# An antibody Fv against a bacterial integron gene cassette protein

The target is an integron gene cassette protein from bacteria, possibly a single domain of it.

Target sequence: MPQVLILDSTGGALTARNLKDTLETALHTIVAKELGTSDILLDPSKVGVVTIPCSMNYFEAGPTSQICIMVFAHWSQEREDNLESVRVPQIAAGVREILPEDICGGVFVRLAPGGFAKF

Starting Fv: VH: QVQLVQSGGGVVQPRRSLRLSCAASGFTGIFQRDHWVRQAPGKGLEWVAVIKLILDLIYYADSVKGRFTVSRDNSKNTLYLQMNSLRAEDTSVYYCARLSHIYDPSTRRVKTKTTWGQGTLVTVSS VL: QPVLTQPPSASGSPGQRVTISCSGSSSDDGGKSYNWYQQLPGTAPKLLIYSNKKRPSGVPDRFSGSKSGTSASLAISGLQSEDEAVYYCAAYERGLRTIVVFGGGTKLTVL

Residues are numbered sequentially along each chain, not by an antibody convention. Every structure and binding effect described here comes from computation rather than experiment.

The starting VH lies across a helical surface of the target. VH Phe31 rests against target Ile30, Glu34, Gln90 and Gly94, while CDR-H3 follows the helix from Pro89 to Glu97. VH Arg33 and Lys52 form salt bridges with target Glu97. VL reaches target Thr22 and the loop carrying Pro100 and Glu101.

## 1. VH Phe31Glu + Arg33Gly

This mutant is predicted to bind worse than the starting design. It has no reliable pose, so explanations are tentative. Glutamate replaces a ring with a negative charge near target Glu34, and glycine cannot keep the salt bridge to target Glu97. Neither mutation is kept.

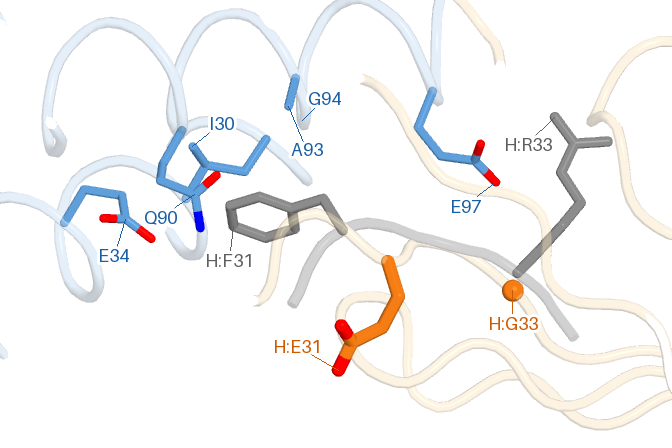
VH Phe31Glu + Arg33Gly, laid onto the earlier pose near target Ile30, Glu34 and Glu97, with old side chains gray, new ones orange and target residues blue. Throughout, dashed lines are the polar contacts of just the one model drawn; some don't hold up in repeat predictions, and the text doesn't count them.

## 2. VL Gly95Leu + Leu96Trp

These CDR-L3 mutations are predicted to be harmless, but bring no gain. Leu95 reaches target Asn18, and Trp96 adds target Leu19 to the existing Thr22 contact. This edge apparently accepts bulk without rewarding it, and the starting design stays.

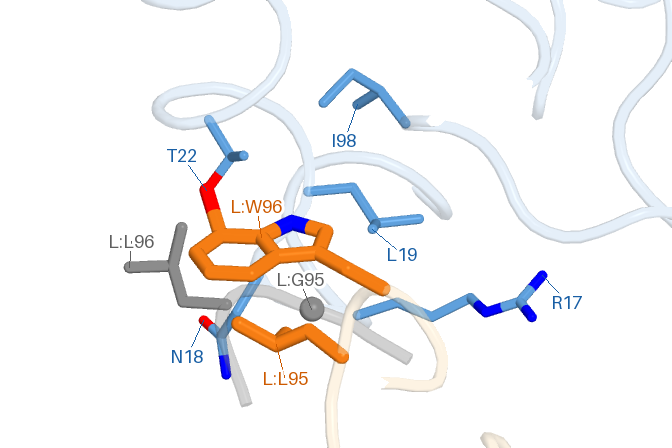
VL Gly95Leu + Leu96Trp near target Asn18, Leu19 and Thr22, with the old binder laid onto the new pose.

## 3. VH Tyr103Val + VL Leu96Asn

The pair is predicted to diminish binding sharply. VH Tyr103 had rested on target Pro89, and VL Leu96 on target Thr22. Both patches may suffer from smaller or more polar replacements, but without a dependable pose the cause is uncertain. Both mutations are dropped.

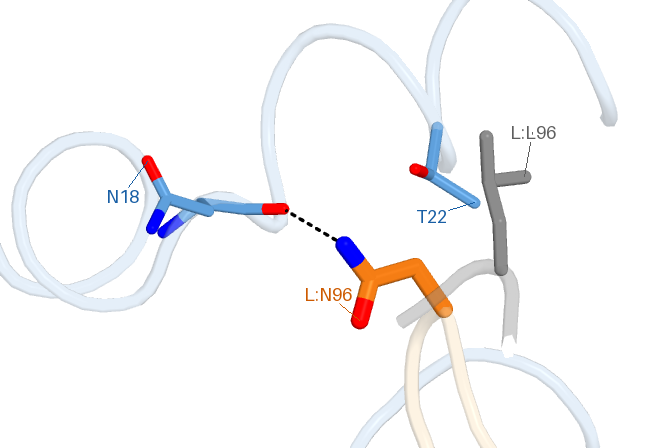
VL Leu96Asn beside target Asn18 and Thr22.

## 4. VH Gly29Tyr + Arg33Leu

This mutant is a poorer predicted binder and is set aside. Tyr29 reaches target Val86, but Leu33 gives up the Glu97 salt bridge and finds no lasting partner. The pose shifts, taking VH Phe31 away from target Ile30 and Glu34. Leucine's inability to pair with a carboxylate may contribute.

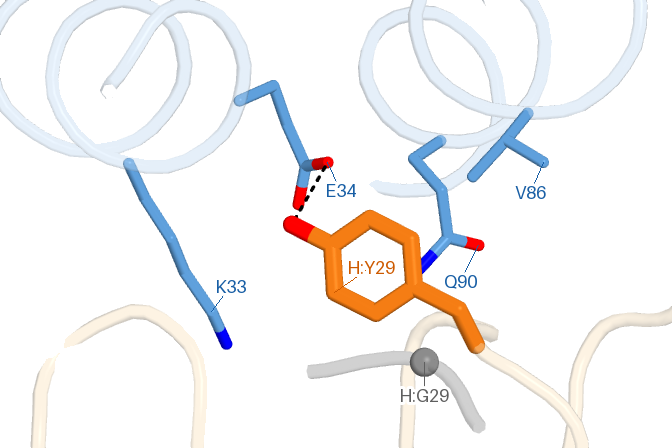
VH Gly29Tyr near target Val86 and Gln90, with the old binder laid onto the new pose.

## 5. VH Gly29Tyr + Ile30Ser

Together these mutations are predicted to boost binding, and they become the best design so far. Tyr29 only grazes target Gln90, as glycine did. VH Ile30 had leaned on target Lys33, whereas Ser30 hydrogen-bonds to Glu34 and Gln90. A hydroxyl plausibly suits this polar patch, though its effect is not isolated.

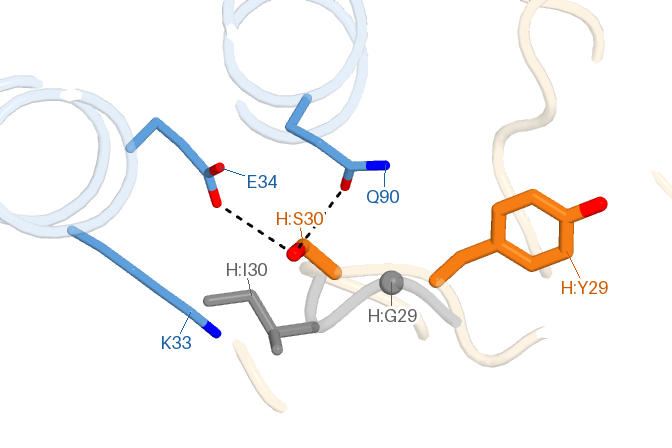
VH Gly29Tyr + Ile30Ser beside target Lys33, Glu34 and Gln90.

## 6. VH His101Tyr + Val110Leu

The CDR-H3 pair is predicted to be helpful and is carried forward. Like histidine, Tyr101 lies against target Ala93, Arg96 and Glu97 and hydrogen-bonds to Glu97. Leu110 covers target Ala92 and Ala93, where valine touched Ala92 and Arg96. Larger side chains may fit more snugly over the small alanines. VH Lys52 also gains a hydrogen bond to the target's Glu97 backbone.

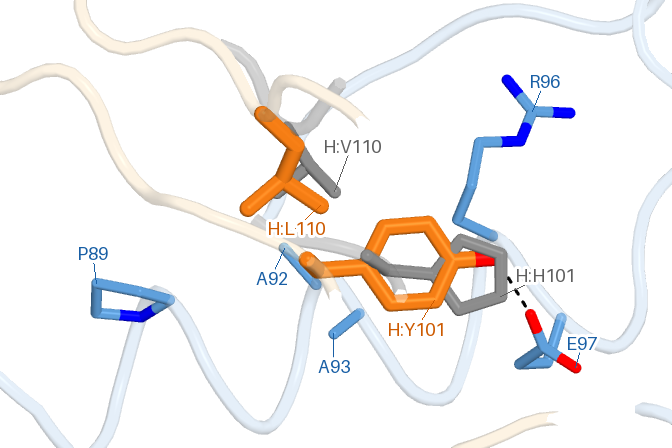
VH His101Tyr + Val110Leu against target Ala92, Ala93, Arg96 and Glu97.

## 7. VH Phe31Tyr + Gln32Tyr

This mutant is a better predicted binder and becomes the best design so far. Tyr31 preserves the ring's contacts with target Ile30, Glu34, Ala93 and Gly94, adds Gln90, and hydrogen-bonds to Glu34. Tyr32 merely brushes target Glu97, where glutamine had no stable contact. The added hydroxyl at VH 31 is the likelier contributor.

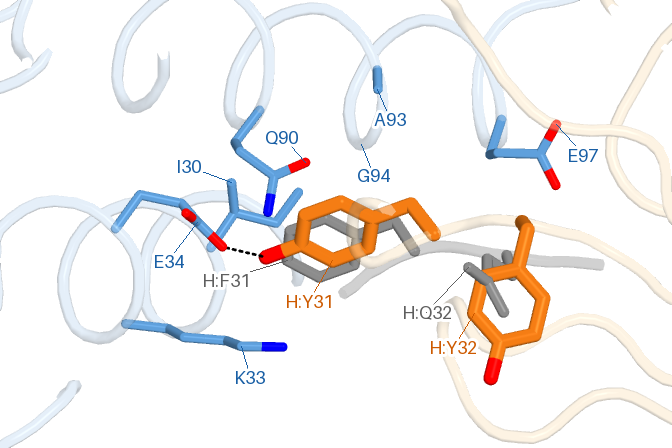
VH Phe31Tyr + Gln32Tyr near target Ile30, Glu34, Gln90, Gly94 and Glu97.

## 8. VH Tyr31Ser + VL Leu96Met

The combination is predicted to be harmful and is discarded. Of tyrosine's partners, Ser31 retains only target Ala93, suggesting that a hydroxyl needs the ring's reach and surface here. VL Met96 keeps leucine's contact with target Ile98 and adds Thr22, which does not rescue the mutant.

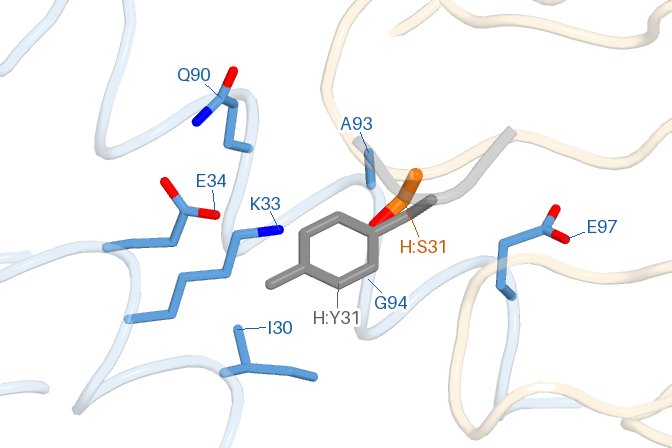
VH Tyr31Ser among target Ile30, Glu34, Gln90 and Ala93.

## 9. VH Tyr31Glu + VL Tyr92Asn + Arg94Lys

This triple mutant is predicted to bind worse and is not kept. VH Glu31 touches only target Ala93 and Gly94, losing the hydrogen bond to Glu34, which it may repel. VL Asn92 loses tyrosine's hydrogen bond to target Glu101, and VL Lys94 lacks the salt bridge that arginine by now makes with target Asp102. Any of these losses could matter.

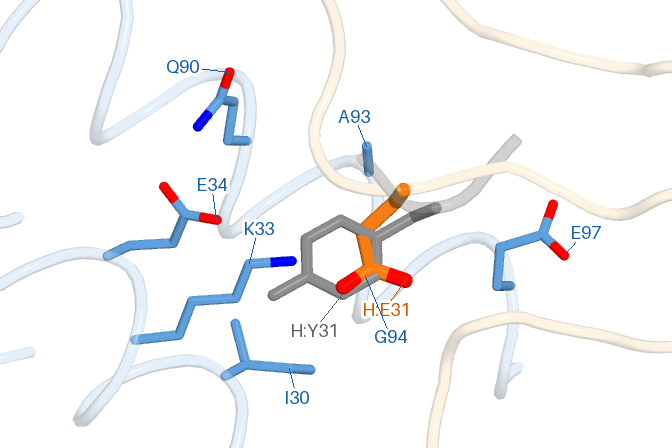
VH Tyr31Glu near target Glu34, Ala93 and Gly94.

## 10. VH Tyr31His + Arg33Lys

These mutations are predicted to diminish binding, so the best design so far stands. His31 keeps most of tyrosine's contacts, including the hydrogen bond to target Glu34, and Lys33 still forms a salt bridge with target Glu97. The contacts do not readily explain the decline, although histidine's smaller, more polar ring may cover the site less well.

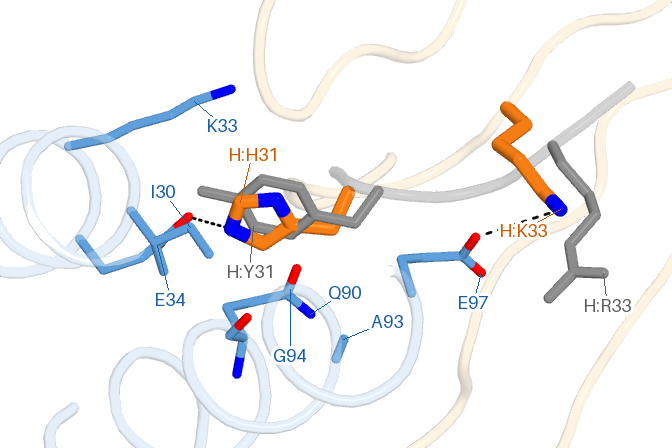
VH Tyr31His + Arg33Lys near target Ile30, Glu34 and Glu97.

## 11. VH Tyr103Ser + VL Arg94Asn

Predicted binding is essentially unchanged, and neither mutation is adopted. VH Ser103 still touches target Pro89. VL Asn94 stays against target Pro100 and Glu101, trading the Asp102 salt bridge for a hydrogen bond to the Glu101 backbone. Neither the ring nor the charge appears essential.

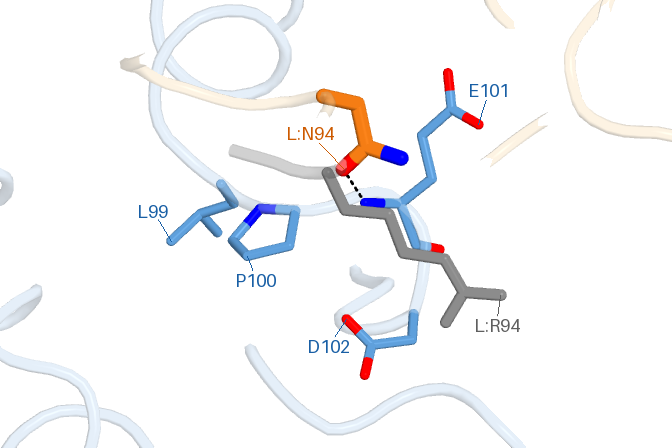
VL Arg94Asn beside target Pro100, Glu101 and Asp102.

## 12. VH Arg33Phe + VL Arg94Lys

The result is a poorer predicted binder, which is dropped. VH Phe33 touches target Glu97 but can form neither a salt bridge nor a side-chain hydrogen bond with it. VL Lys94 disengages from the target loop, and VL Tyr92 loses its hold on target Glu101. Weaker polar pairing in both chains is a plausible cause.

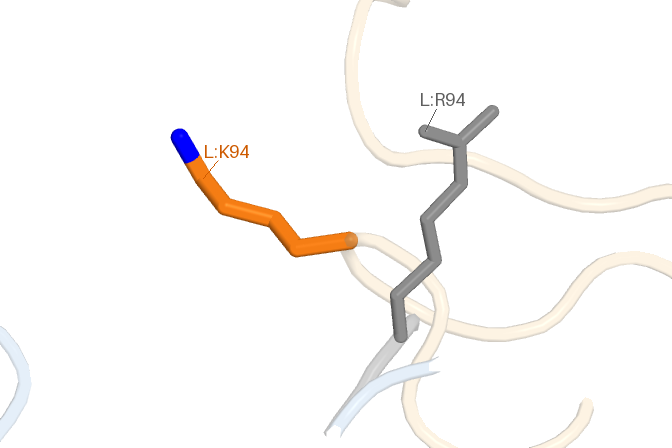
VL Arg94Lys, with the old binder laid onto the new pose and no target residue near enough to draw.

## 13. VH Tyr29Phe + Ser30Tyr + Arg33Thr

This CDR-H1 mutant is predicted to bind better and becomes the best design so far. Phe29 gives up a hydrogen bond to the target's Ser85 backbone and lies against Pro89, Gln90 and Ala93. Tyr30 replaces serine's hydrogen bond to target Lys33 with packing against Lys33 and Gln90, keeping its backbone bond to Gln90.

Thr33 exchanges the Glu97 salt bridge for side-chain and backbone hydrogen bonds, so a positive charge is evidently optional here. VL contacts also rearrange around target Glu101. No single mutation can be credited.

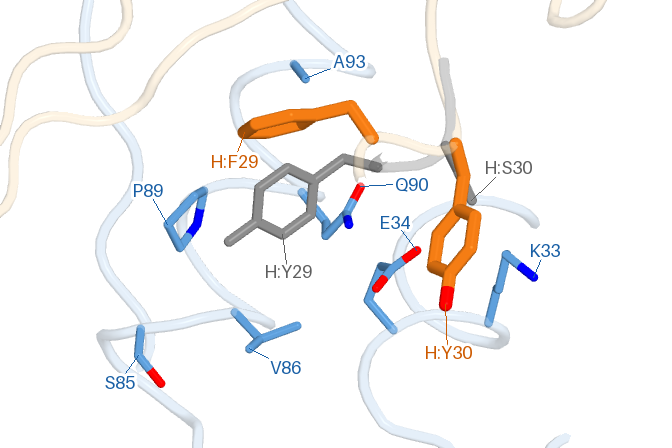
VH Tyr29Phe + Ser30Tyr near target Lys33, Pro89, Gln90 and Ala93.

## 14. VH Tyr32His + Leu55Val

This pair is predicted to be harmful and is not retained. His32, like tyrosine, scarcely meets target Glu97. The shorter Val55 loses leucine's hydrophobic contact with target Ile98 and only skims Thr22. That loss may explain the result, along with a lost backbone hydrogen bond between VL Gly95 and target Glu101.

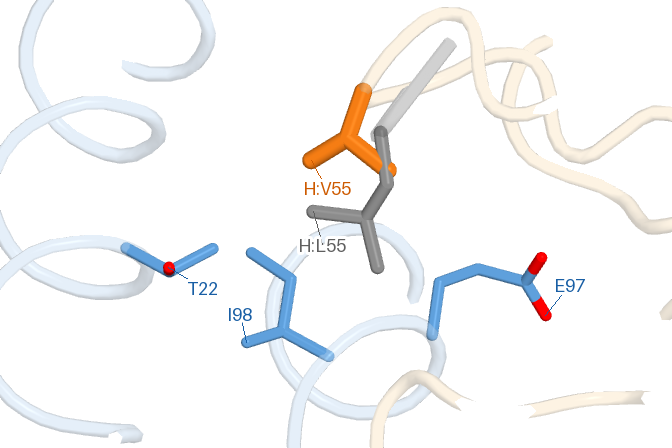
VH Leu55Val near target Thr22, Glu97 and Ile98.

## 15. VH Leu55Tyr + Tyr101Val

This mutant is predicted to bind far worse and is discarded. Tyr55 keeps target Ile98 and adds Ala26. Val101 still touches target Ala93, Arg96 and Glu97, but lacks the ring and Glu97 hydrogen bond that both histidine and tyrosine supplied. This is a likely cause, though VH Tyr30 also loses its backbone bond to target Gln90, and strain from Tyr55 cannot be excluded.

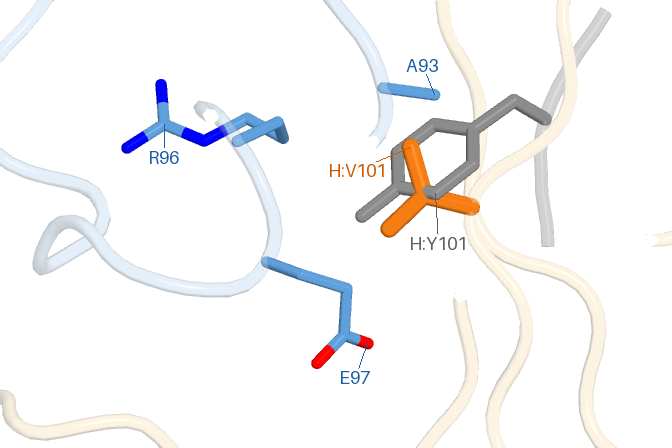
VH Tyr101Val against target Ala93, Arg96 and Glu97.

## The final design and what the target wants

Mutant 13 is the best overall, a far better predicted binder than the start, with a confidently modelled interface. It carries VH Gly29Phe + Ile30Tyr + Phe31Tyr + Gln32Tyr + Arg33Thr + His101Tyr + Val110Leu, with VL unchanged.

Final Fv: VH: QVQLVQSGGGVVQPRRSLRLSCAASGFTFYYYTDHWVRQAPGKGLEWVAVIKLILDLIYYADSVKGRFTVSRDNSKNTLYLQMNSLRAEDTSVYYCARLSYIYDPSTRRLKTKTTWGQGTLVTVSS VL: QPVLTQPPSASGSPGQRVTISCSGSSSDDGGKSYNWYQQLPGTAPKLLIYSNKKRPSGVPDRFSGSKSGTSASLAISGLQSEDEAVYYCAAYERGLRTIVVFGGGTKLTVL

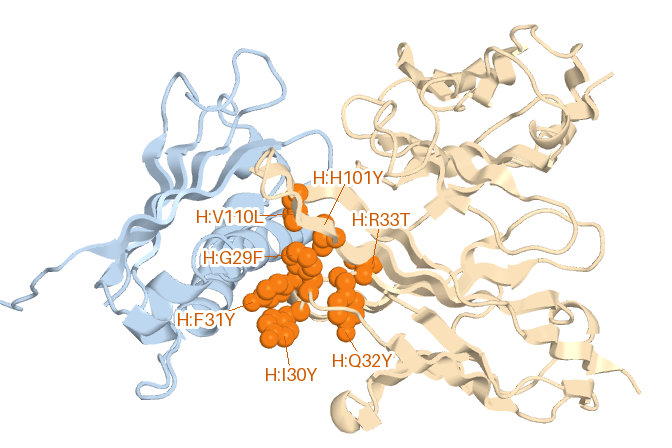
The final complex, with the target pale blue, the binder pale orange and side chains that differ from the start as orange spheres.

The predictions favor aromatic cover over the target's helices, combined with hydrogen bonds to its glutamates. Tyrosine provides both at VH 31, facing target Glu34, and at VH 101, facing target Glu97. Rings at VH 29 and 30 flank target Gln90, while leucines suit VH 55 against target Ile98 and VH 110 over target Ala92 and Ala93. Target Glu97 is also well served by VH Thr33 and Lys52, and target Glu101 by polar VL side chains.

Because mutations were always combined, the warnings are inferences. The predictions argue against small or acidic residues at VH 31, glycine or hydrophobic residues at VH 33, and valine at VH 55 or 101. Even retaining a salt bridge or adding contacts does not guarantee equal or better predicted binding.